# Substitutions in a minibinder against a PadR family regulator

The target was a PadR family transcriptional regulator from Candidatus Woesearchaeota archaeon.

Target sequence: MNPVFDYINKMREDCNMKGFLEFQVLSMIGKRDMCGSEIRVEIGKRKGCIPSPGTVYPVLKDLNEKGLIKETKTSGKEKKYSITQKGRKELLRNKRIFLTMFKEIVS

Starting minibinder sequence: SELEDMMDEVIITMSDMTKAFLKEGTAIEKAYNKAKKEGDDEAADELEELAIAKTKDQKKTLAEKLKLYDKLKAAYAAQ

The predicted pose of the binder on its target:
Amino acid sequence: MNPVFDYINKMREDCNMKGFLEFQVLSMIGKRDMCGSEIRVEIGKRKGCIPSPGTVYPVLKDLNEKGLIKETKTSGKEKKYSITQKGRKELLRNKRIFLTMFKEIVS
Amino acid sequence: SELEDMMDEVIITMSDMTKAFLKEGTAIEKAYNKAKKEGDDEAADELEELAIAKTKDQKKTLAEKLKLYDKLKAAYAAQ
């Protein structure tokens, strides 16, 4: 039993890493309508590598099924998504949850 | 607005830092457990020291980002 690894493991249990990506994607779409390829490019700018379609498209499907984003009319090759009012409420809720978690980490 | 975008950016940055920290922590713990199994106490001690140092750095950097977030929030409220 080692206190530092117990701490890290507890934090891993409490952190929703899938929720971090969902929040990031939802936040991007909240700023402007975006498609999956645009979202992948924007994430890639931050991380230095473009995430695979297998990482991002399931997130978009889940957000759409939850009613947090919706498909817009498309005149192009790829679907674009708009944030819904439910999605904006979810963004606010998640901001609060994540800030509480970060404050606990630093305490 | 621009301030709201900056506030969201700080939250996203903190989440990226936390994901990276947890990933590193997993790797360090695996190596630590292997060293303990093999009786390599020197390597195990070094890995434990590394995890402690990284945890301390993570807490410090997150605290700095939370202070920045609070500054942005105050500026947004003053608009």
């Amino acid at each position: 039993m080692n206190p530092v690894f117990d701490y890290i493991n507890k934090m891993r249990e409490d952190c929703n890493m899938k929720g971090f990506l969902e929040f990031q994607v939802l936040s991007m779409i909240g700023k402007r309508d975006m498609c999956g390829s645009e979202i992948r490019v924007e994430i890639g700018k931050r991380k230095g590598c473009i995430p695979s379609p297998g990482t991002v498209y399931p997130v978009l499907k889940d957000l759409n099924e939850k009613g947090l984003i919706k498909e817009t009319k498309t005149s192009g090759k790829e679907k674009k998504y708009s944030i819904t009012q439910k999605g904006r409420k979810e963004l606010l809720r998640n901001k609060r949850i994540f800030l509480t978690m970060f404050k606990e980490i630093v305490s | 607005s621009e301030l709201e975008d900056m506030m969201d950016e700080v939250i996203i940055t903190m989440s990226d830092m936390t994901k990276a920290f947890l990933k590193e922590g997993t790797a360090i713990e695996k190596a630590y457990n292997k060293a303990k199994k093999e009786g390599d106490d020197e390597a195990a001690d070094e890995l434990e020291e590394l995890a402690i140092a990284k945890t301390k750095d993570q807490k410090k950097t997150l605290a700095e980002k939370l202070k920045l977030y609070d500054k942005l929030k105050a500026a947004y409220a003053a608009q």

All structures and binding outcomes described here were computed predictions rather than measurements.

## 1. D16P+A63G+L66H

In the starting binder, D16P+A63G+L66H was predicted to reduce binding sharply. D16 had formed a salt bridge with target R46, while A63 lay against target V106 and L66 against target F102, K103 and V106. The mutant could not be placed reliably on the target. Proline and glycine may have destabilized the binder's two helices, and histidine may have suited the largely nonpolar patch poorly.

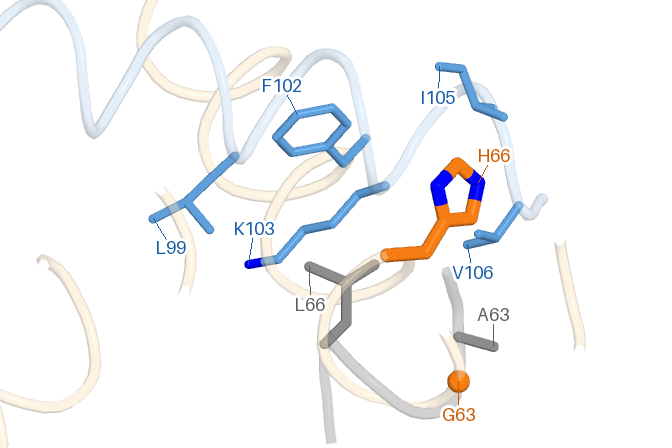
L66H and A63G overlaid on the earlier pose near target F102, K103 and V106, with old side chains gray, new ones orange and target residues blue. Dashes in these pictures mark polar contacts in a single prediction; the description keeps to bonds found in a majority of the models.

## 2. T13Q+G25P+L62W

The predicted change in binding for T13Q+G25P+L62W was a large decrease. Q13 lacked the hydrogen bond from T13 to target R46, and the salt bridge from binder D16 to that arginine also disappeared. W62 kept target I105 and V106 but exchanged F102 for M11. P25 reached target I8, although a proline there probably strained the first helix.

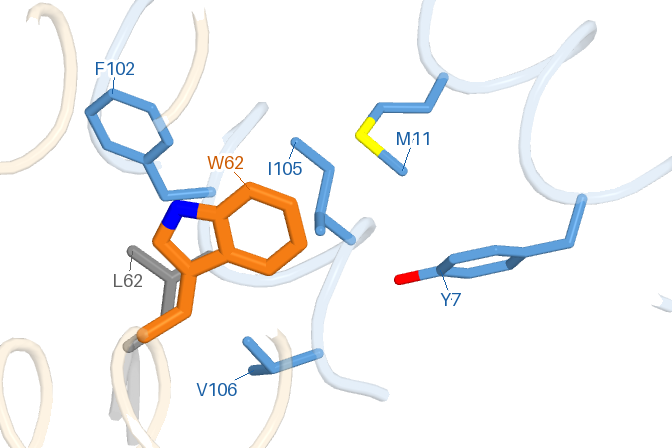
L62W among target M11, F102, I105 and V106.

## 3. D5L+L62K+L66M

Relative to the starting design, D5L+L62K+L66M was expected to bind far worse. The binder adopted a different pose, in which position 5 lost target K31, K62 touched only target S107, and M66 retained only target V106. Because L62 had rested on target F102, I105 and V106, introducing a charge there may have displaced the second helix from this hydrophobic patch.

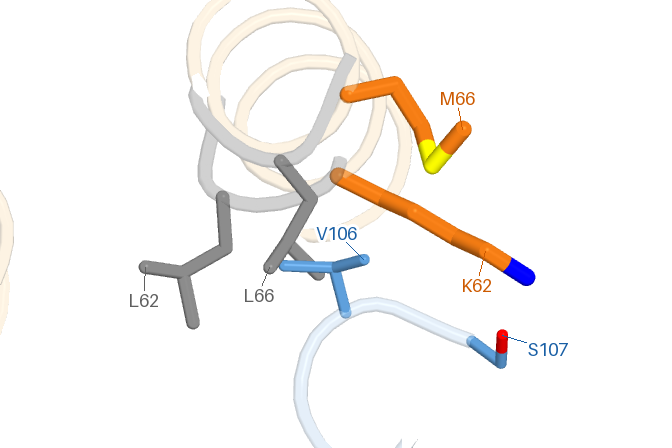
L66M and L62K near target V106 and S107, with the old binder overlaid on the new pose.

## 4. I11Y+E29Y+Y69R

The result for I11Y+E29Y+Y69R was that modelled binding deteriorated severely. I11 had nestled among target F23, K95, F98 and L99, with binder Y69 also covering that leucine. E29 had touched target F5 and hydrogen-bonded to target N9. No dependable pose emerged, so crowding by the larger Y11 remained only one possible explanation.

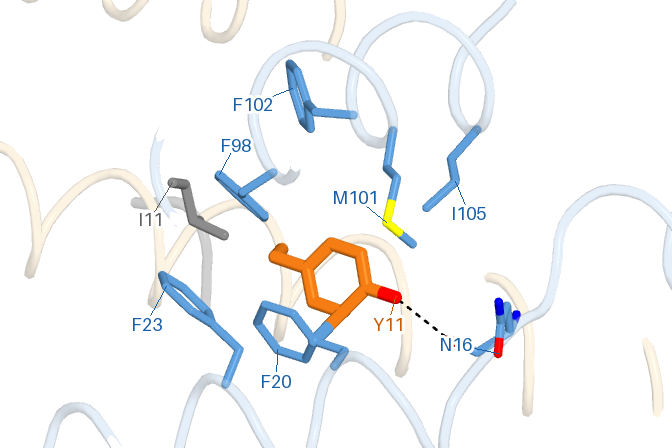
I11Y with target F20, F23, F98 and F102.

## 5. T18V+E49N+Q58L

In the starting binder, T18V+E49N+Q58L was predicted to boost binding. Q58 had made no lasting contact, whereas L58 met target M11 and I105. Position 18 moved from target F20 to F102, and position 49 stayed off the interface. Added hydrophobic burial plausibly outweighed the contacts lost elsewhere, including that of binder K59 with target Y7. All three substitutions were carried forward as the current lead.

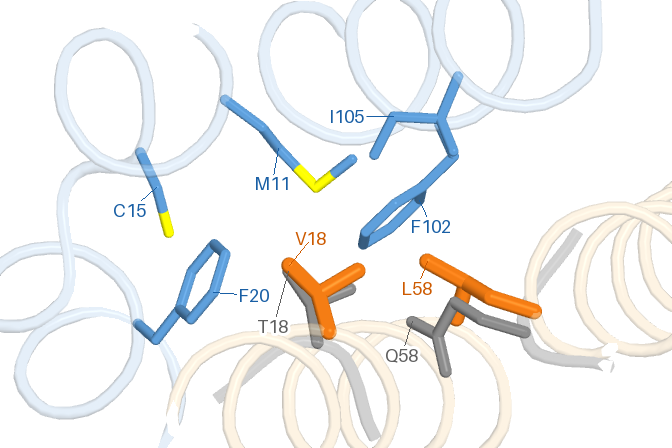
T18V and Q58L with target M11, F20, F102 and I105.

## 6. D8E+S15K+Y32W+L66R

For D8E+S15K+Y32W+L66R, the computed change in binding was a decrease. E8 preserved the polar links to target S27 and K95, and K15 added contact with target M17. However, W32 lost the hydrogen bond to target N2, and R66 only grazed target L99 and K103. The loss of leucine's packing against target F102 and V106 was a likely contributor.

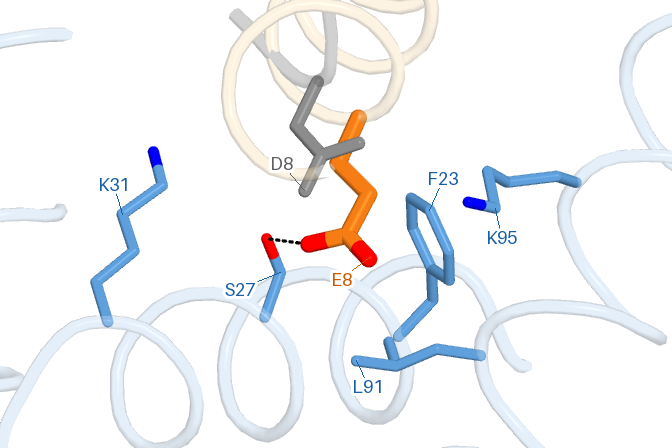
D8E beside target F23, S27, K31 and K95.

## 7. E29R+L47M+K59F+L66P

Relative to the current lead, E29R+L47M+K59F+L66P was predicted to bind much worse. E29 had engaged target F5 and N9, K59 had touched target I105, and L47 had been peripheral. The mutant had no reliable placement. Proline probably disrupted the second helix where L66 had met target F102, K103 and V106, though its effect could not be separated from the others.

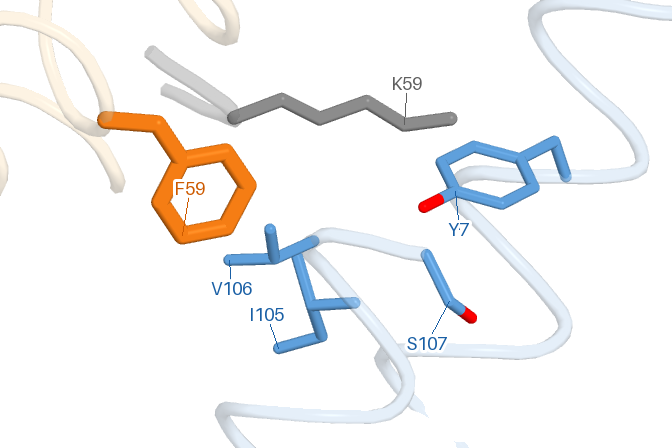
K59F overlaid on the earlier pose near target Y7 and I105.

## 8. S15G+K19E+L22F+E48Y

With S15G+K19E+L22F+E48Y, predicted binding improved. K19 had sat near the like charge of target K47; E19 formed a salt bridge with it and lay against target M17 and F20. Y48 traded a hydrogen bond to target N2 for packing across P3, V4 and F5 and a hydrogen bond to the V4 backbone. F22 kept leucine's partners, target M11, R12 and C15, while G15 largely withdrew from target F20.

Charge complementarity and broader aromatic contact were both plausible sources of the gain, but neither was isolated. This mutant became the current lead, with all four substitutions retained.

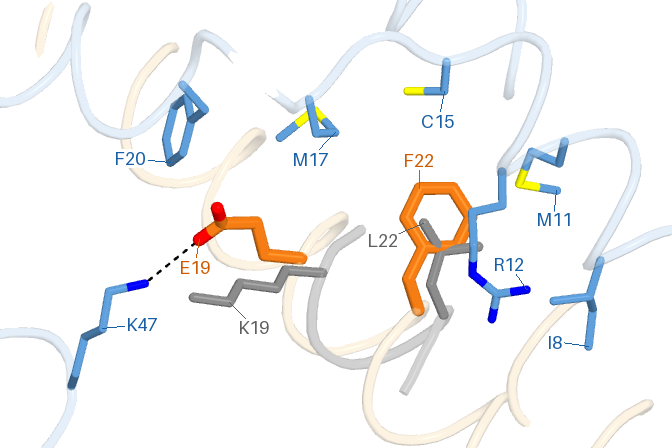
L22F and K19E with target M11, R12, C15, M17, F20 and K47.

## 9. E9Q+F21G+Y32F

In this background, E9Q+F21G+Y32F reduced modelled binding. Q9 gave up the salt bridge to target R46, and G21 abandoned the packing against target I8 and M11, whereas F32 still covered target F5. Binder F22 and K59 also lost backbone hydrogen bonds to the target. Both the missing charge and the vacated hydrophobic space could have contributed.

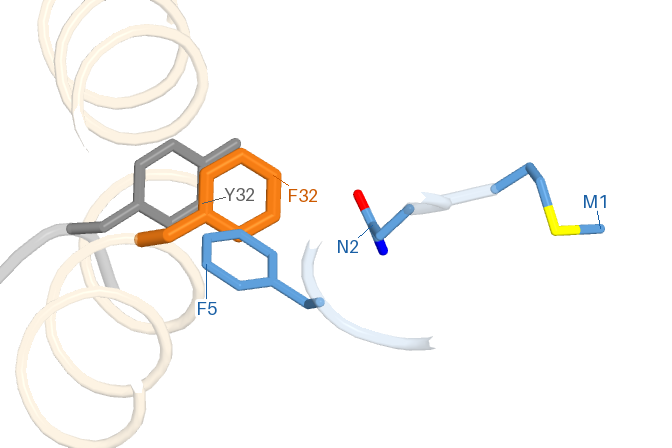
Y32F beside target M1, N2 and F5.

## 10. V18E+E29Y+K59F+Y69L

The predicted effect of V18E+E29Y+K59F+Y69L was a large decrease in binding. V18 had been surrounded by target M17, F102 and I105, probably a poor environment for a carboxylate. K59 had hydrogen-bonded to target Y7 and the I105 backbone, which a phenylalanine side chain cannot do. Without a trustworthy pose, these explanations remained tentative.

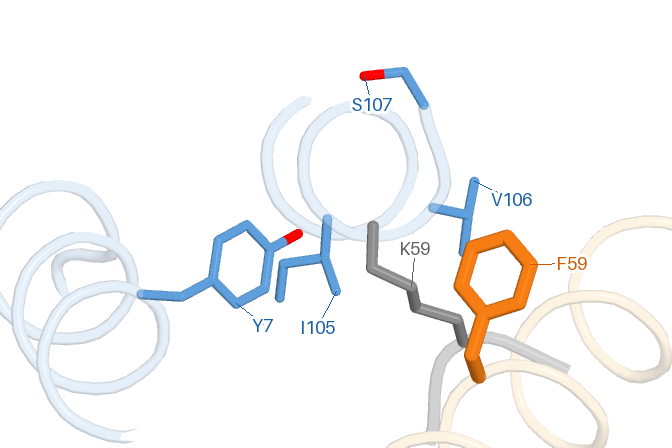
K59F superimposed on the earlier pose beside target Y7, I105 and V106.

## 11. E9Y+I12T+Y48L+L66F

Compared with the current lead, E9Y+I12T+Y48L+L66F was expected to bind about equally well. Y9 replaced the salt bridge to target R46 with packing, while T12 hydrogen-bonded to that arginine but lost target F20 and Q24. L48 still covered target V4 and F5, and F66 added target L99 to leucine's contacts. Gains and losses apparently balanced, and the mutant was not adopted.

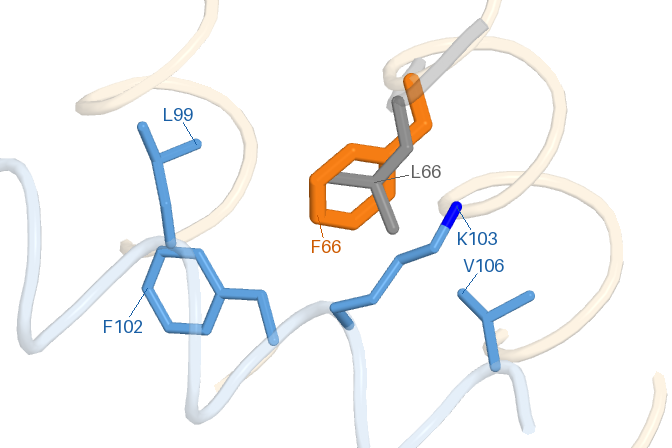
L66F against target L99, F102, K103 and V106.

## 12. F22E+L58Y+L62K

The outcome for F22E+L58Y+L62K was that computed binding deteriorated greatly. E22 lost target C15 and the backbone hydrogen bond to target R12, and Y58 only brushed target I105. K62 hydrogen-bonded to the target backbone at F102 and I105 instead of packing against I105 and V106. These polar contacts seemingly could not repay the cost of charging two hydrophobic positions.

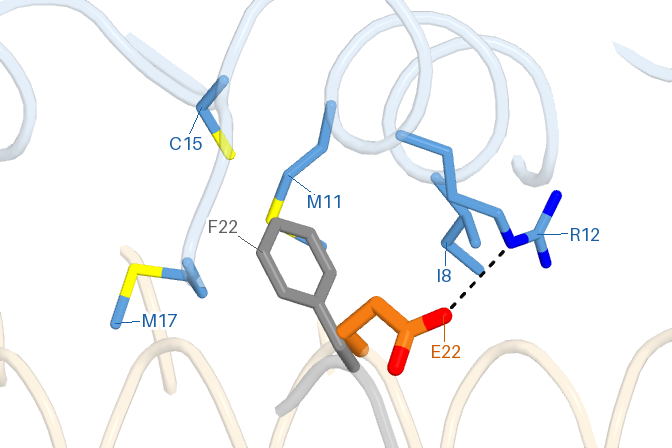
F22E near target M11, R12 and C15.

## 13. D5E+D16G+F22R

In this binder, D5E+D16G+F22R was predicted to reduce binding steeply. E5 touched target K31 without the former salt bridge, G16 lost the bridge to target R46, and R22 left target M11 and C15 while contacting R12 and M17. Binder D8 and E19 also lost their bridges to target K31 and K47, respectively. Charge pairing and hydrophobic packing appeared to have suffered together.

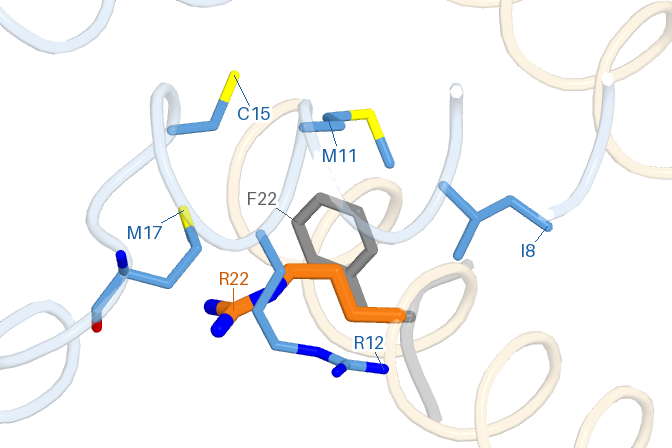
F22R near target M11, R12, C15 and M17.

## 14. D16K+V18A+E29R

The modelled change in binding for D16K+V18A+E29R was a decrease. K16 rested on target F20 instead of pairing with target R46, and binder E19 lost its bridge to target K47. A18 no longer reached target F102 or I105, and R29 lost the hydrogen bond to target N9. A positive charge near the two basic target residues was probably unfavorable.

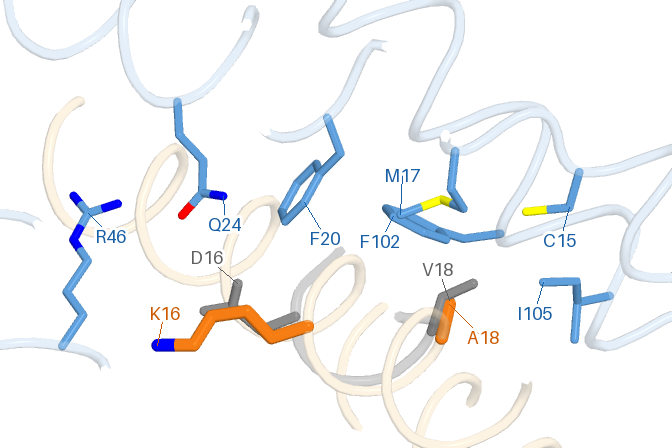
D16K and V18A with target M17, F20, R46, F102 and I105.

## 15. D16Y+E19L+A51G

Relative to the current lead, D16Y+E19L+A51G was predicted to bind about the same. Positions 16 and 19 both lost their salt bridges, but Y16 spread over target F20, Q24, R46 and K47 and hydrogen-bonded to Q24. L19 retained target M17 and F20, while G51 made little contact. Broad packing could apparently stand in for charge pairing here. The current lead was kept.

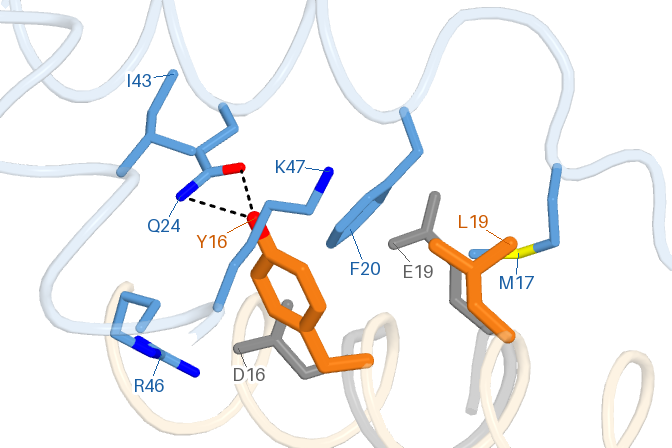
D16Y and E19L with target M17, F20, Q24, R46 and K47.

## 16. T26E+Y48W+K59Y

With T26E+Y48W+K59Y, predicted binding held steady. E26 lost threonine's hydrogen bond to target R12. W48 covered target N2 through F5 without bonding to the V4 backbone, and Y59 kept a hydrogen bond to target Y7 while packing against target I105. The aromatic replacements seemed to preserve enough of the old contacts, but none of the substitutions was carried forward.

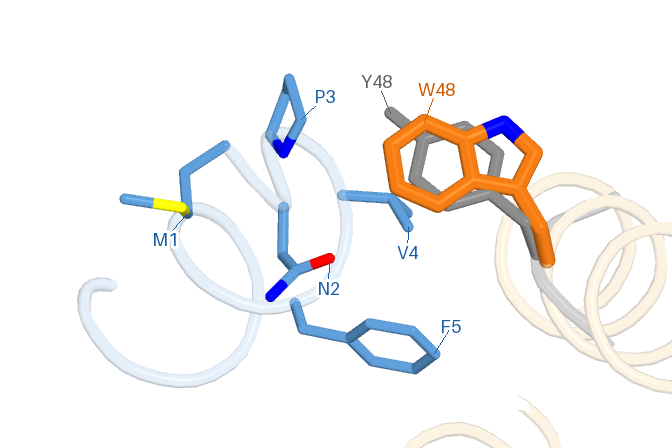
Y48W beside target N2, P3, V4 and F5.

## 17. V18T+G25Q+E38S+N49Q

In this binder, V18T+G25Q+E38S+N49Q did not appreciably alter computed binding. T18 kept target M17 but lost F102 and I105, Q25 gained target I8, and positions 38 and 49 remained away from the target. Either Q25 compensated for the return to threonine, or valine had contributed little to the gain in mutant 5. The current lead was unchanged.

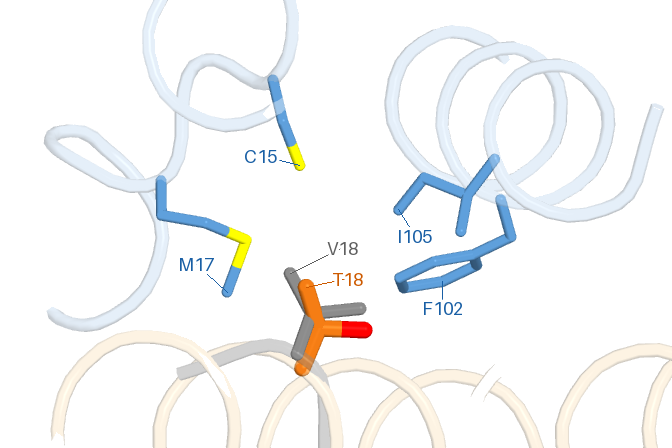
V18T among target C15, M17, F102 and I105.

## 18. F22L+G25L+L58F+K59Y

The predicted change in binding for F22L+G25L+L58F+K59Y was negligible. L22 retained only target M11, and Y59 also met that methionine, without lysine's hydrogen bonds. In return, L25 reached target I8, F58 lay against target I105, and binder E29 formed a salt bridge with target R12. These contacts may have offset the losses, and the current lead stayed in place.

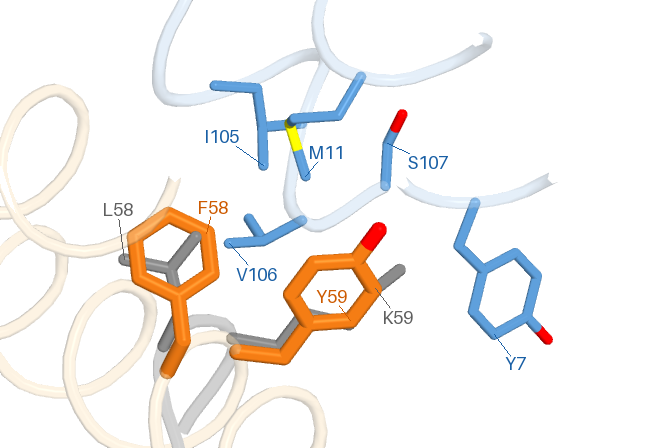
K59Y and L58F with target Y7, M11 and I105.

## 19. D8E+F21L+F22V

Against the current lead, D8E+F21L+F22V was expected to bind worse. E8 preserved the salt bridges to target K31 and K95, and L21 still touched target I8 and M11. V22 lost target C15 and the backbone hydrogen bond to target R12, but so had L22 in mutant 18, so those contacts alone did not explain the decline. Shrinking both neighboring aromatics, or valine's lower helix propensity, may have mattered.

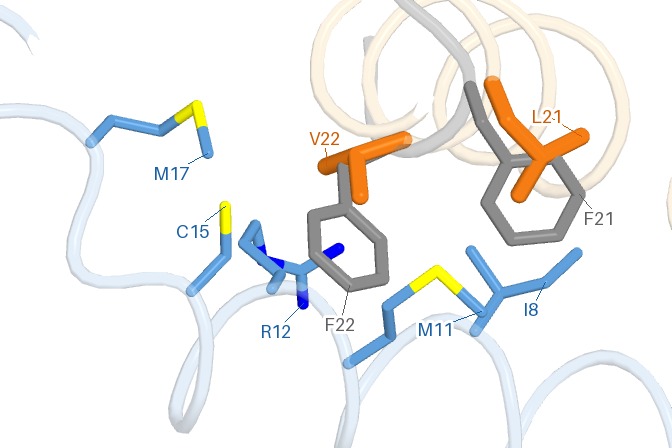
F22V and F21L with target I8, M11, R12 and C15.

## The final design and the target's preferences

The best design by predicted binding was mutant 8, which carried S15G+T18V+K19E+L22F+E48Y+E49N+Q58L relative to the start.

Final sequence: SELEDMMDEVIITMGDMVEAFFKEGTAIEKAYNKAKKEGDDEAADELYNLAIAKTKDLKKTLAEKLKLYDKLKAAYAAQ

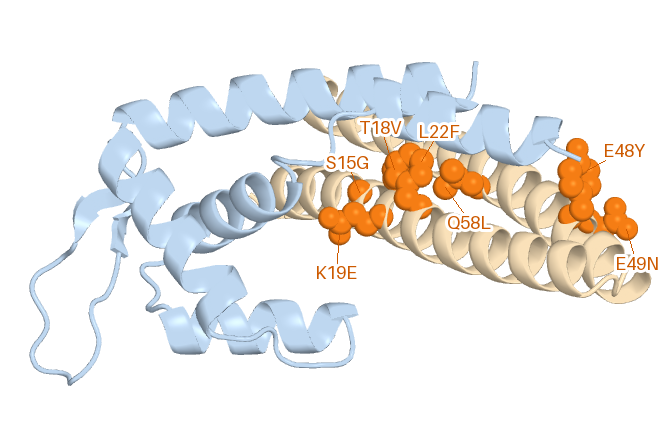
The final complex, with the target pale blue, the binder pale orange and side chains that differ from the start as orange spheres.

The predictions favored two helices presenting a hydrophobic face bordered by acidic residues. Because substitutions always came in groups, the preferences at individual positions are inferences.

On the first helix, binder I11 and I12 covered the region around target F23, V18 met target M17, F102 and I105, and F21 and F22 flanked target M11. Position 22 accommodated phenylalanine or leucine, and position 18 valine or threonine. On the second helix, the target patch from F102 to V106 was best served by leucine at binder position 62 and leucine or phenylalanine at 66. Tyrosine, tryptophan or leucine at 48 covered target V4 and F5, and position 59 accepted lysine or tyrosine.

At the border, acids at binder positions 5, 8, 9, 16 and 19 complemented target K31, K95, R46 and K47, although well-packed replacements such as Y16 and L19 were tolerated. Every mutant that replaced binder E29 fared worse, always alongside other suspect changes. The predictions disfavored designs with proline in either helix, charges at positions 18, 22, 62 or 66, lysine at 16, or a smaller side chain in place of F21.